User: The target is a ribbon-helix-helix domain-containing protein from Pseudomonadota.

Its sequence is: MIFMCEIFAHQPTENYRFITRSIRIDGHATSVKLEASFWETLEEIAEYQGLSVPRFISTIYKEALEHNGEVTNFASLLRCACLIYSRKPQETLSTL

The starting minibinder, 64 residues long, is: SSEEEEEEVIEEFLRRYADDREIRRLIEELRRRTPTLLILFLRVNAEVDRETFREILRELVERV

Computed backbone of the complex, before any changes:
Amino acid sequence: MIFMCEIFAHQPTENYRFITRSIRIDGHATSVKLEASFWETLEEIAEYQGLSVPRFISTIYKEALEHNGEVTNFASLLRCACLIYSRKPQETLSTL
Amino acid sequence: SSEEEEEEVIEEFLRRYADDREIRRLIEELRRRTPTLLILFLRVNAEVDRETFREILRELVERV
């Protein structure tokens, strides 16, 4: 039996919707545009790290700026953070 | 403070892998480029085996 029918055809469009947020970095407003699902993951990451989402994002922005002198591909860095987090192991079969 | 906690995390992994020059080099490289991503990586991968740890870290350093 093929399981690719209506399930694939009805993927939530909310996952593709772009959301732009303005994040203040050292007094400058910087726009960040990401797909909605990445914003949800960034909220989980921030909580995991004990930070707010704006604090997490601005810290990465400043690090990239300091290292490279400019920030290019910033959305890619944030997606990289999301990929790291999404690989989080859950097989702590108990601390047996 | 959170900065002190982050330094302790990094130092723990440098001690854990003190005998692995490649892992230490990669940790220091990511620390220099984006310590915030390094901290996330270390926390997420605290329980993986050394070879998996090295492979993912190597790939991450390439991307940043």

What is the site like?

Model: It is mostly helical, with hydrophobic target residues such as Ile60, Leu77, Ala81 and Ile84 alongside polar ones such as Gln49, Glu63, His67 and Arg87. All structures and binding effects here come from computation, not measurement. Each trial modifies the best design so far, the incumbent, and is compared with it.

User: How would you characterise the impact of the replacements I39V and I56R on the bound state?

Model: It is predicted to be greatly destabilised. The binder's Ile39, in helix 3, grazes target Gln49, and its Ile56, in helix 4, grazes target Arg87. The variant cannot be placed reliably, and this trial does not separate the two replacements. The start remains the incumbent.

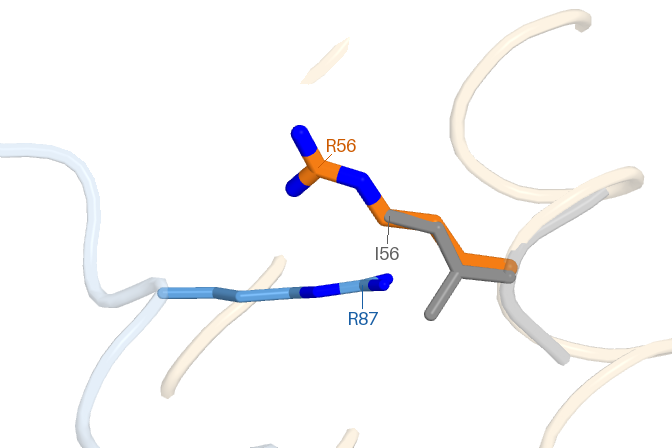
I56R near target Arg87, overlaid on the earlier pose, with the old side chain gray, the new one orange and target residues blue. Dashes in these pictures mark polar contacts in a single prediction; the description keeps to bonds found in a majority of the models.

User: Does L37Y weaken binding?

Model: Yes, predicted binding falls sharply. The binder's Leu37, in helix 3, rests against target Ile60 and Ala81. With tyrosine no convincing complex forms, perhaps because its ring and hydroxyl need more room than this nonpolar patch offers.

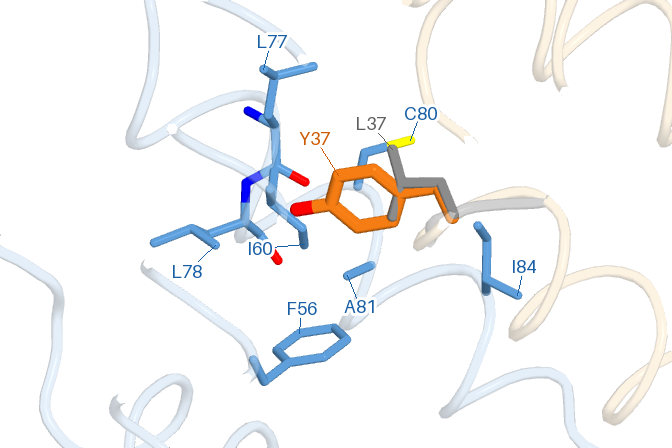
L37Y overlaid on the earlier pose, near target Ile60, Leu77 and Ala81.

User: Do R33H and L37R hurt binding?

Model: Yes, they are predicted to hurt it badly. The binder's Arg33, in helix 2, lies against target His67, but the variant's contacts are uncertain. Burying a charge beside target Ile60 and Ala81 is a plausible cost of L37R, though R33H may contribute.

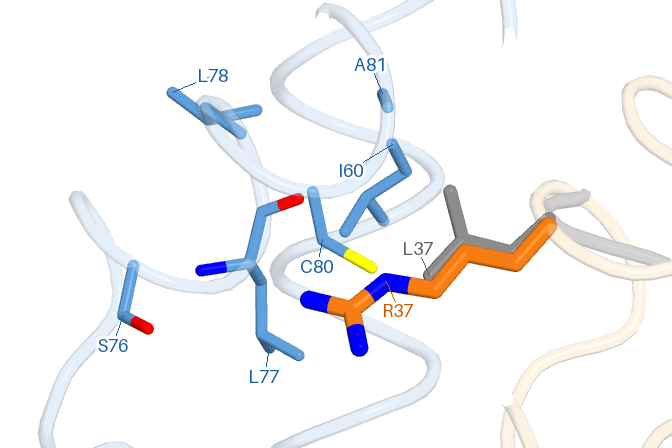
L37R overlaid on the earlier pose, near target Ile60, Cys80 and Ala81.

User: What do R33M and I39V do to the bound state?

Model: They are predicted to stabilise it, and both enter the incumbent. The binder's Met33 leans on target His67 as arginine does, and its smaller Val39 still brushes target Gln49. These unchanged contacts do not explain the gain.

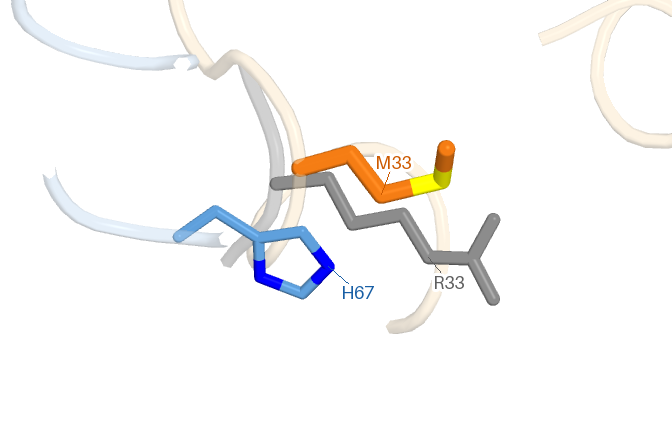
R33M beside target His67.

User: Do T36S and V44F weaken binding?

Model: Yes, modelled binding is far weaker, with no dependable placement. In the incumbent's helix 3, Thr36 touches target Phe56 and Ile60 and hydrogen-bonds to Glu63, while binder Val44 meets target Ile84 and Lys88. Serine loses a methyl group and phenylalanine adds bulk, so either could spoil the fit.

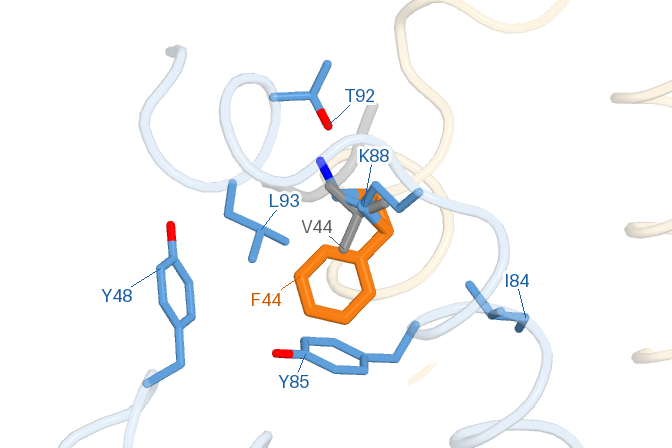
V44F among target Tyr48, Ile84, Tyr85 and Lys88.

User: Does I56R alone hurt binding?

Model: Yes, on this incumbent the predicted loss is large. The binder's Ile56 only skims target Arg87, and the variant has no trustworthy pose. Repulsion between arginines is conceivable, but so light a contact does not establish a cause.

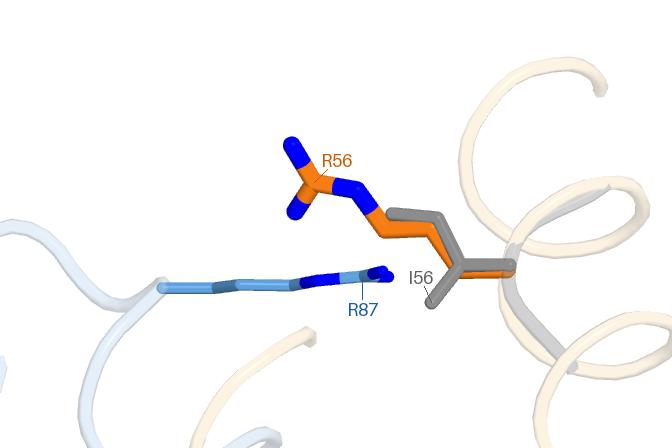
I56R overlaid on the earlier pose, beside target Arg87.

User: How does R21P affect the bound state?

Model: The modelled bound state is essentially unaltered, so the incumbent keeps Arg21. Neither residue at this helix 2 position holds a lasting target contact. Proline often disrupts helices, but appears tolerated here.

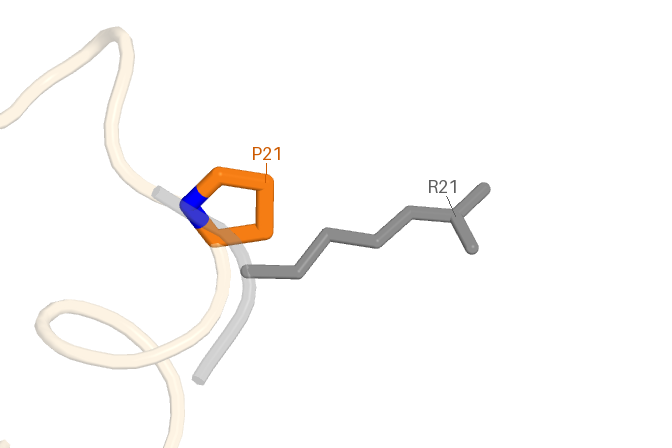
R21P, with no target residue close enough to draw.

User: Do L37A and V39A weaken binding?

Model: Yes, it is expected to be much weaker. The incumbent's Leu37 sits against target Ala81 and Ile84, and its Val39 just reaches target Gln49. The variant finds no clear docking position. Shortening both side chains may leave gaps, though their separate costs are unknown.

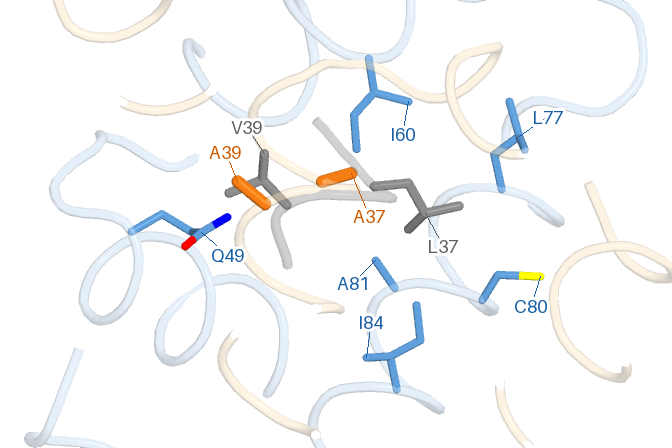
L37A and V39A overlaid on the earlier pose, near target Gln49, Ala81 and Ile84.

User: Does E6K hurt binding?

Model: Yes, predicted binding suffers greatly. The binder's Glu6, in helix 1, has no persistent target contact, and the charge-reversed variant cannot be positioned with confidence. The contacts leave this loss unexplained.

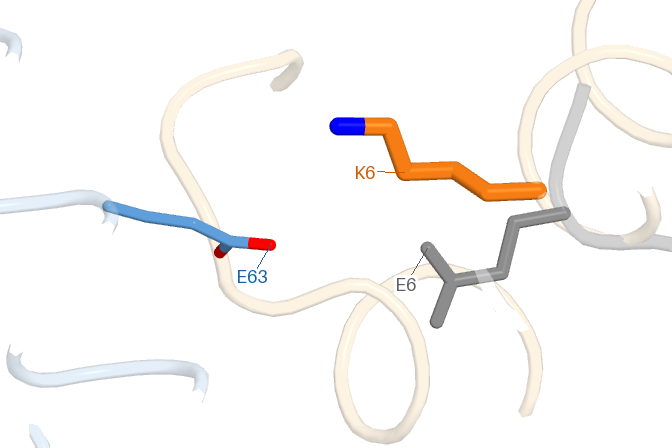
E6K overlaid on the earlier pose, near target Glu63.

User: How would you characterise the impact of the reversal M33R?

Model: The computed bound state is about as stable, so Met33 stays. Both side chains lie against target His67, while binder Leu37 trades target Ile84 for Ile60. This variant is simply the start plus I39V, which suggests that valine supplies the earlier pair's gain.

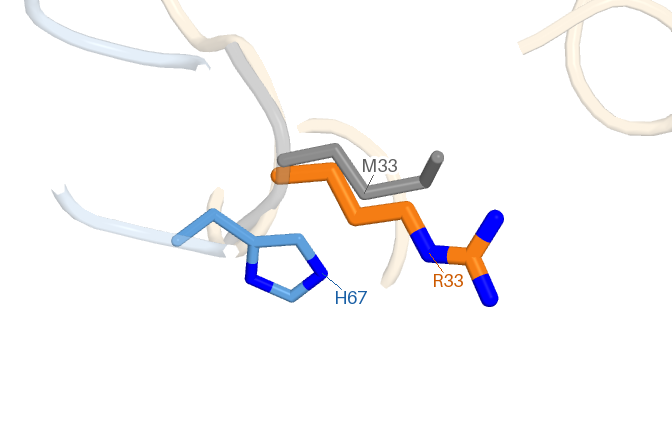
M33R beside target His67.

User: Do L40Y and I56W weaken binding?

Model: Yes, severely, according to the prediction. The binder's Leu40, in helix 3, nestles among target Ile45, Tyr48, Gln49, Ala81 and Ile84, while its Ile56 grazes target Arg87. No reliable complex emerges with the two aromatics. Tyrosine may overfill the pocket, but tryptophan could also be responsible.

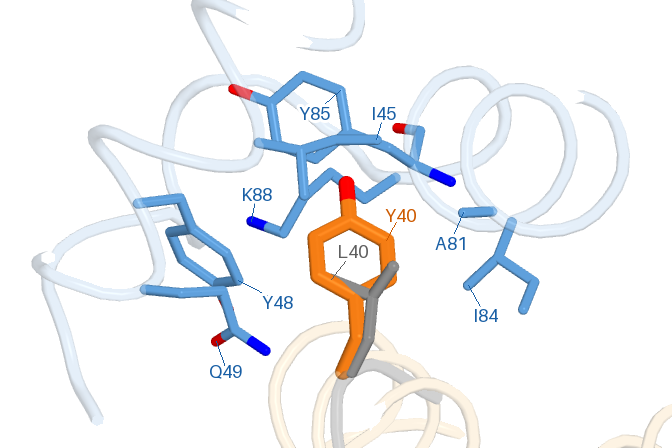
L40Y overlaid on the earlier pose, among target Ile45, Tyr48, Gln49, Ala81 and Ile84.

User: Does L30M hurt binding?

Model: No, it is predicted to help, and Met30 joins the incumbent. Neither side chain at this helix 2 position steadily touches the target, and a salt bridge from binder Glu59 to target Arg87 disappears. The contacts do not account for the gain, although flexible methionine might improve the binder's internal packing.

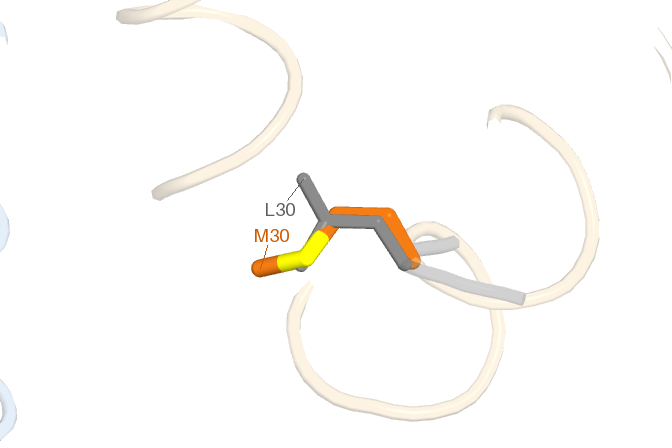
L30M, with no target residue close enough to draw.

User: What does F41L do to the bound state?

Model: It is strongly destabilised in the model. The binder's Phe41, in helix 3, presses against target Ile84, whereas the leucine variant has no well-defined pose. Leucine is also hydrophobic, so the ring's size or flat shape probably matters.

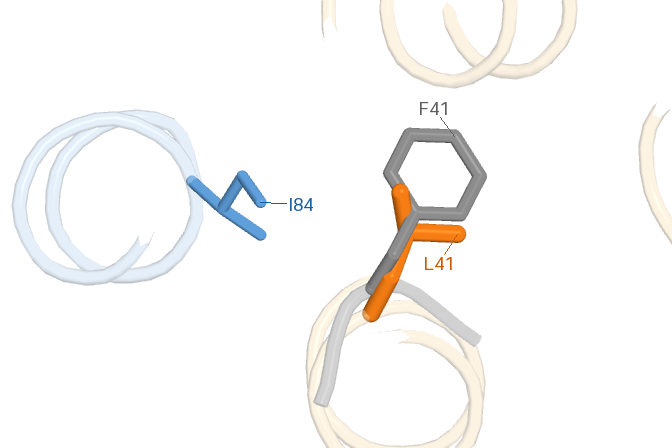
F41L beside target Ile84.

User: Do R43H and R63A weaken binding?

Model: Yes, computed binding is far weaker. The binder's Arg43, in helix 3, hydrogen-bonds to target Gln49 and makes a backbone hydrogen bond with Tyr48. Histidine still rests on Tyr48 but loses both bonds. In binder helix 4, Arg63 lightly touches target Cys80 and Leu83, while alanine reaches only Cys80. The lost bonds are a likely cause, though neither replacement is isolated.

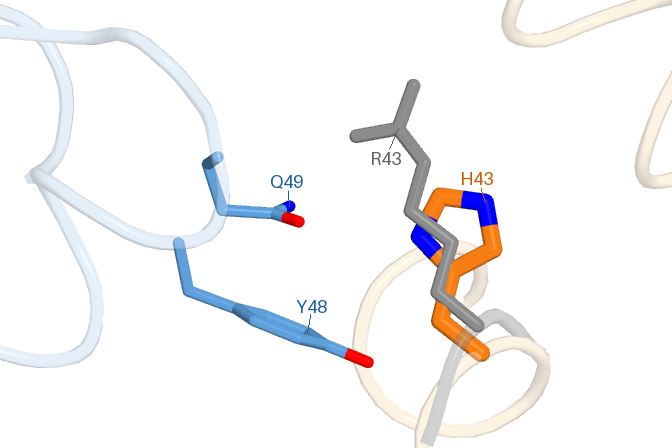
R43H beside target Tyr48 and Gln49.

User: Do E6K and M33R together hurt binding?

Model: No, they help predicted binding, and both are carried forward. The binder's Lys6 forms a salt bridge with target Glu63, which glutamate cannot, and its Arg33 keeps the contact with target His67. Binder Val44 gains target Tyr48, while binder Thr34 loses its packing and hydrogen bond with Glu63. The bridge looks favourable, yet E6K fares badly earlier, so any benefit seems to depend on Met30, Arg33 or both.

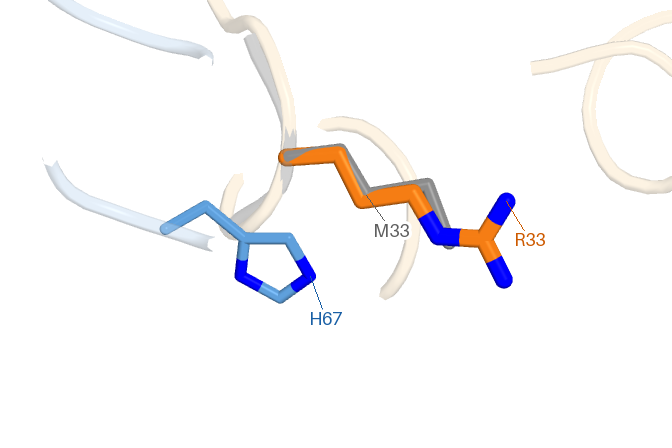
M33R next to target His67.

User: How do P35S and L37Y affect the bound state?

Model: It is predicted to be heavily destabilised, with no credible placement. In the incumbent's helix 3, Pro35 lies against target Glu63 and Leu37 against target Ala81. The loss echoes L37Y alone, so it says little about serine.

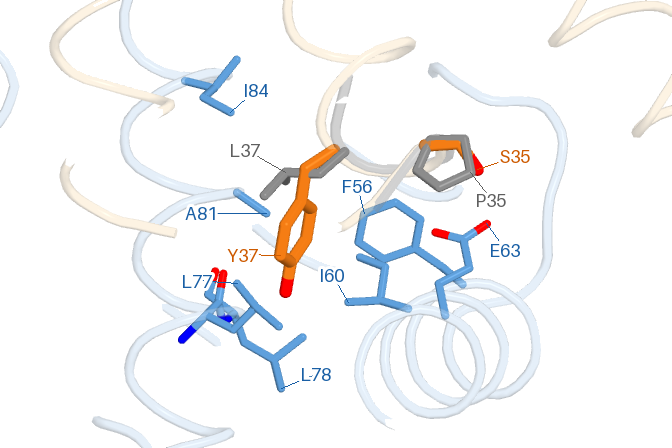
L37Y and P35S overlaid on the earlier pose, near target Ile60, Glu63 and Ala81.

User: Does I56R weaken binding in the present incumbent?

Model: No, it strengthens predicted binding and is kept. Like the isoleucine it replaces, binder Arg56 lies against target Arg87, despite their like charges. Binder Glu59 regains its salt bridge with Arg87, possibly offsetting the repulsion, while binder Val44 loses target Tyr48. Given the earlier losses with I56R, its value apparently depends on the intervening replacements.

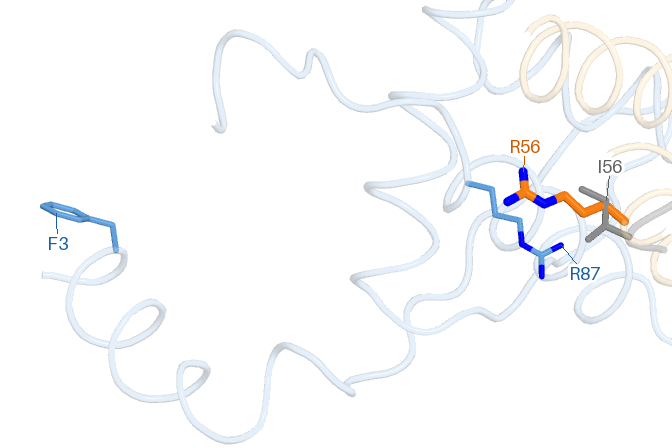
I56R with target Phe3 and Arg87.

User: Does R63T hurt binding?

Model: No, modelled binding is essentially unchanged, and Arg63 stays. This binder arginine now rests on target Cys80 and Leu83, whereas threonine only brushes Cys80. Binder Glu3 also comes near the like-charged target Glu63. The long side chain's packing seems dispensable.

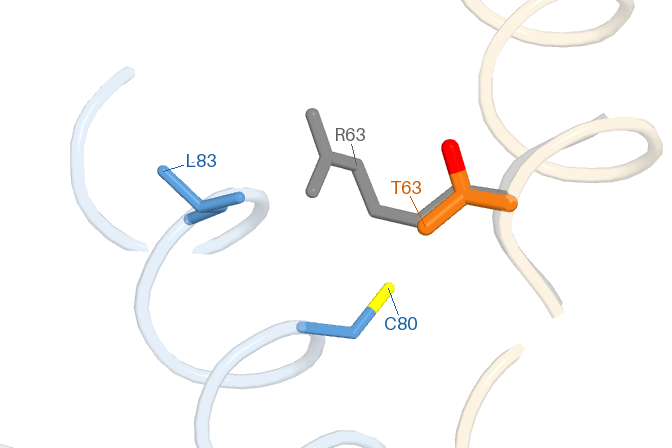
R63T beside target Cys80 and Leu83.

User: How would you characterise the impact of R33K with P35A?

Model: The bound state is predicted to be much less stable. Binder Arg33 and Pro35 lie against target His67 and Glu63 respectively, but neither new residue keeps a steady target contact. Losing proline's rigidity or arginine's flat guanidinium group might loosen this region, and the trial cannot distinguish them.

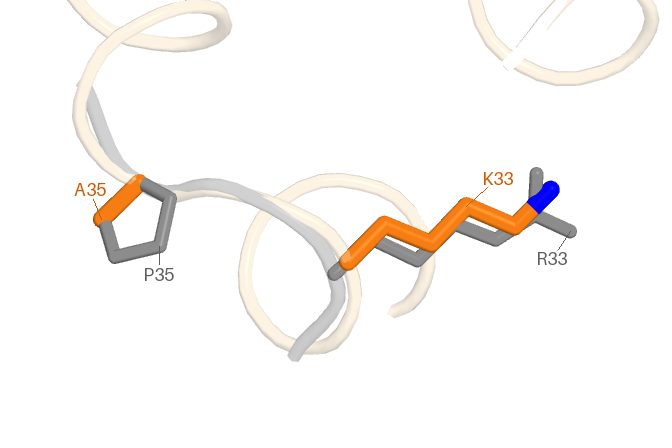
R33K and P35A, with the old binder overlaid on the new pose and no target residue close enough to draw.

User: Which design is best overall?

Model: It is the start with E6K, L30M, I39V and I56R, with position 33 back at arginine. Its predicted binding is far better than the start's, and its interface is modelled with confidence.

Its sequence is: SSEEEKEEVIEEFLRRYADDREIRRLIEEMRRRTPTLLVLFLRVNAEVDRETFRERLRELVERV

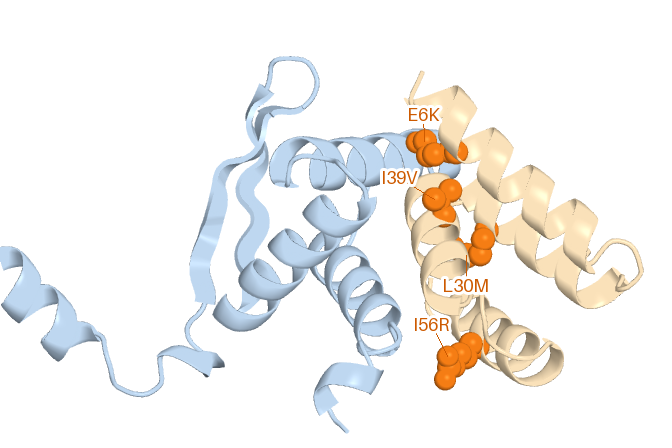
The whole final complex, with the target pale blue, the binder pale orange and side chains that differ from the start as orange spheres.

User: What does this target want from a binder?

Model: The predictions favour a closely fitted hydrophobic face on binder helix 3, where Leu37, Leu40, Phe41 and Val44 cover the target surface around Ile45, Ile60, Ala81 and Ile84. Single replacements support leucine at 37 and an aromatic ring at 41, while the evidence for 40 and 44 comes from pairs. Beside this face, binder Thr36 and Arg43 supply hydrogen bonds to target Glu63 and Gln49, and binder Pro35 rests on Glu63. Either arginine or methionine at 33 can cover target His67.

The predictions also favour binder Val39 and Met30, although neither has much target contact. Binder Lys6, facing target Glu63, and binder Arg56, joining Glu59 against target Arg87, are favoured only in some backgrounds, so these charges need judging in combination. Binder positions 21 and 63 tolerate the replacements tried singly.

The changes to avoid are tyrosine at 37 and leucine at 41. With the lesser certainty of paired trials, the predictions also disfavour a charged or tiny residue at 37, aromatics at 40 or 44, and giving up Pro35, Thr36 or Arg43.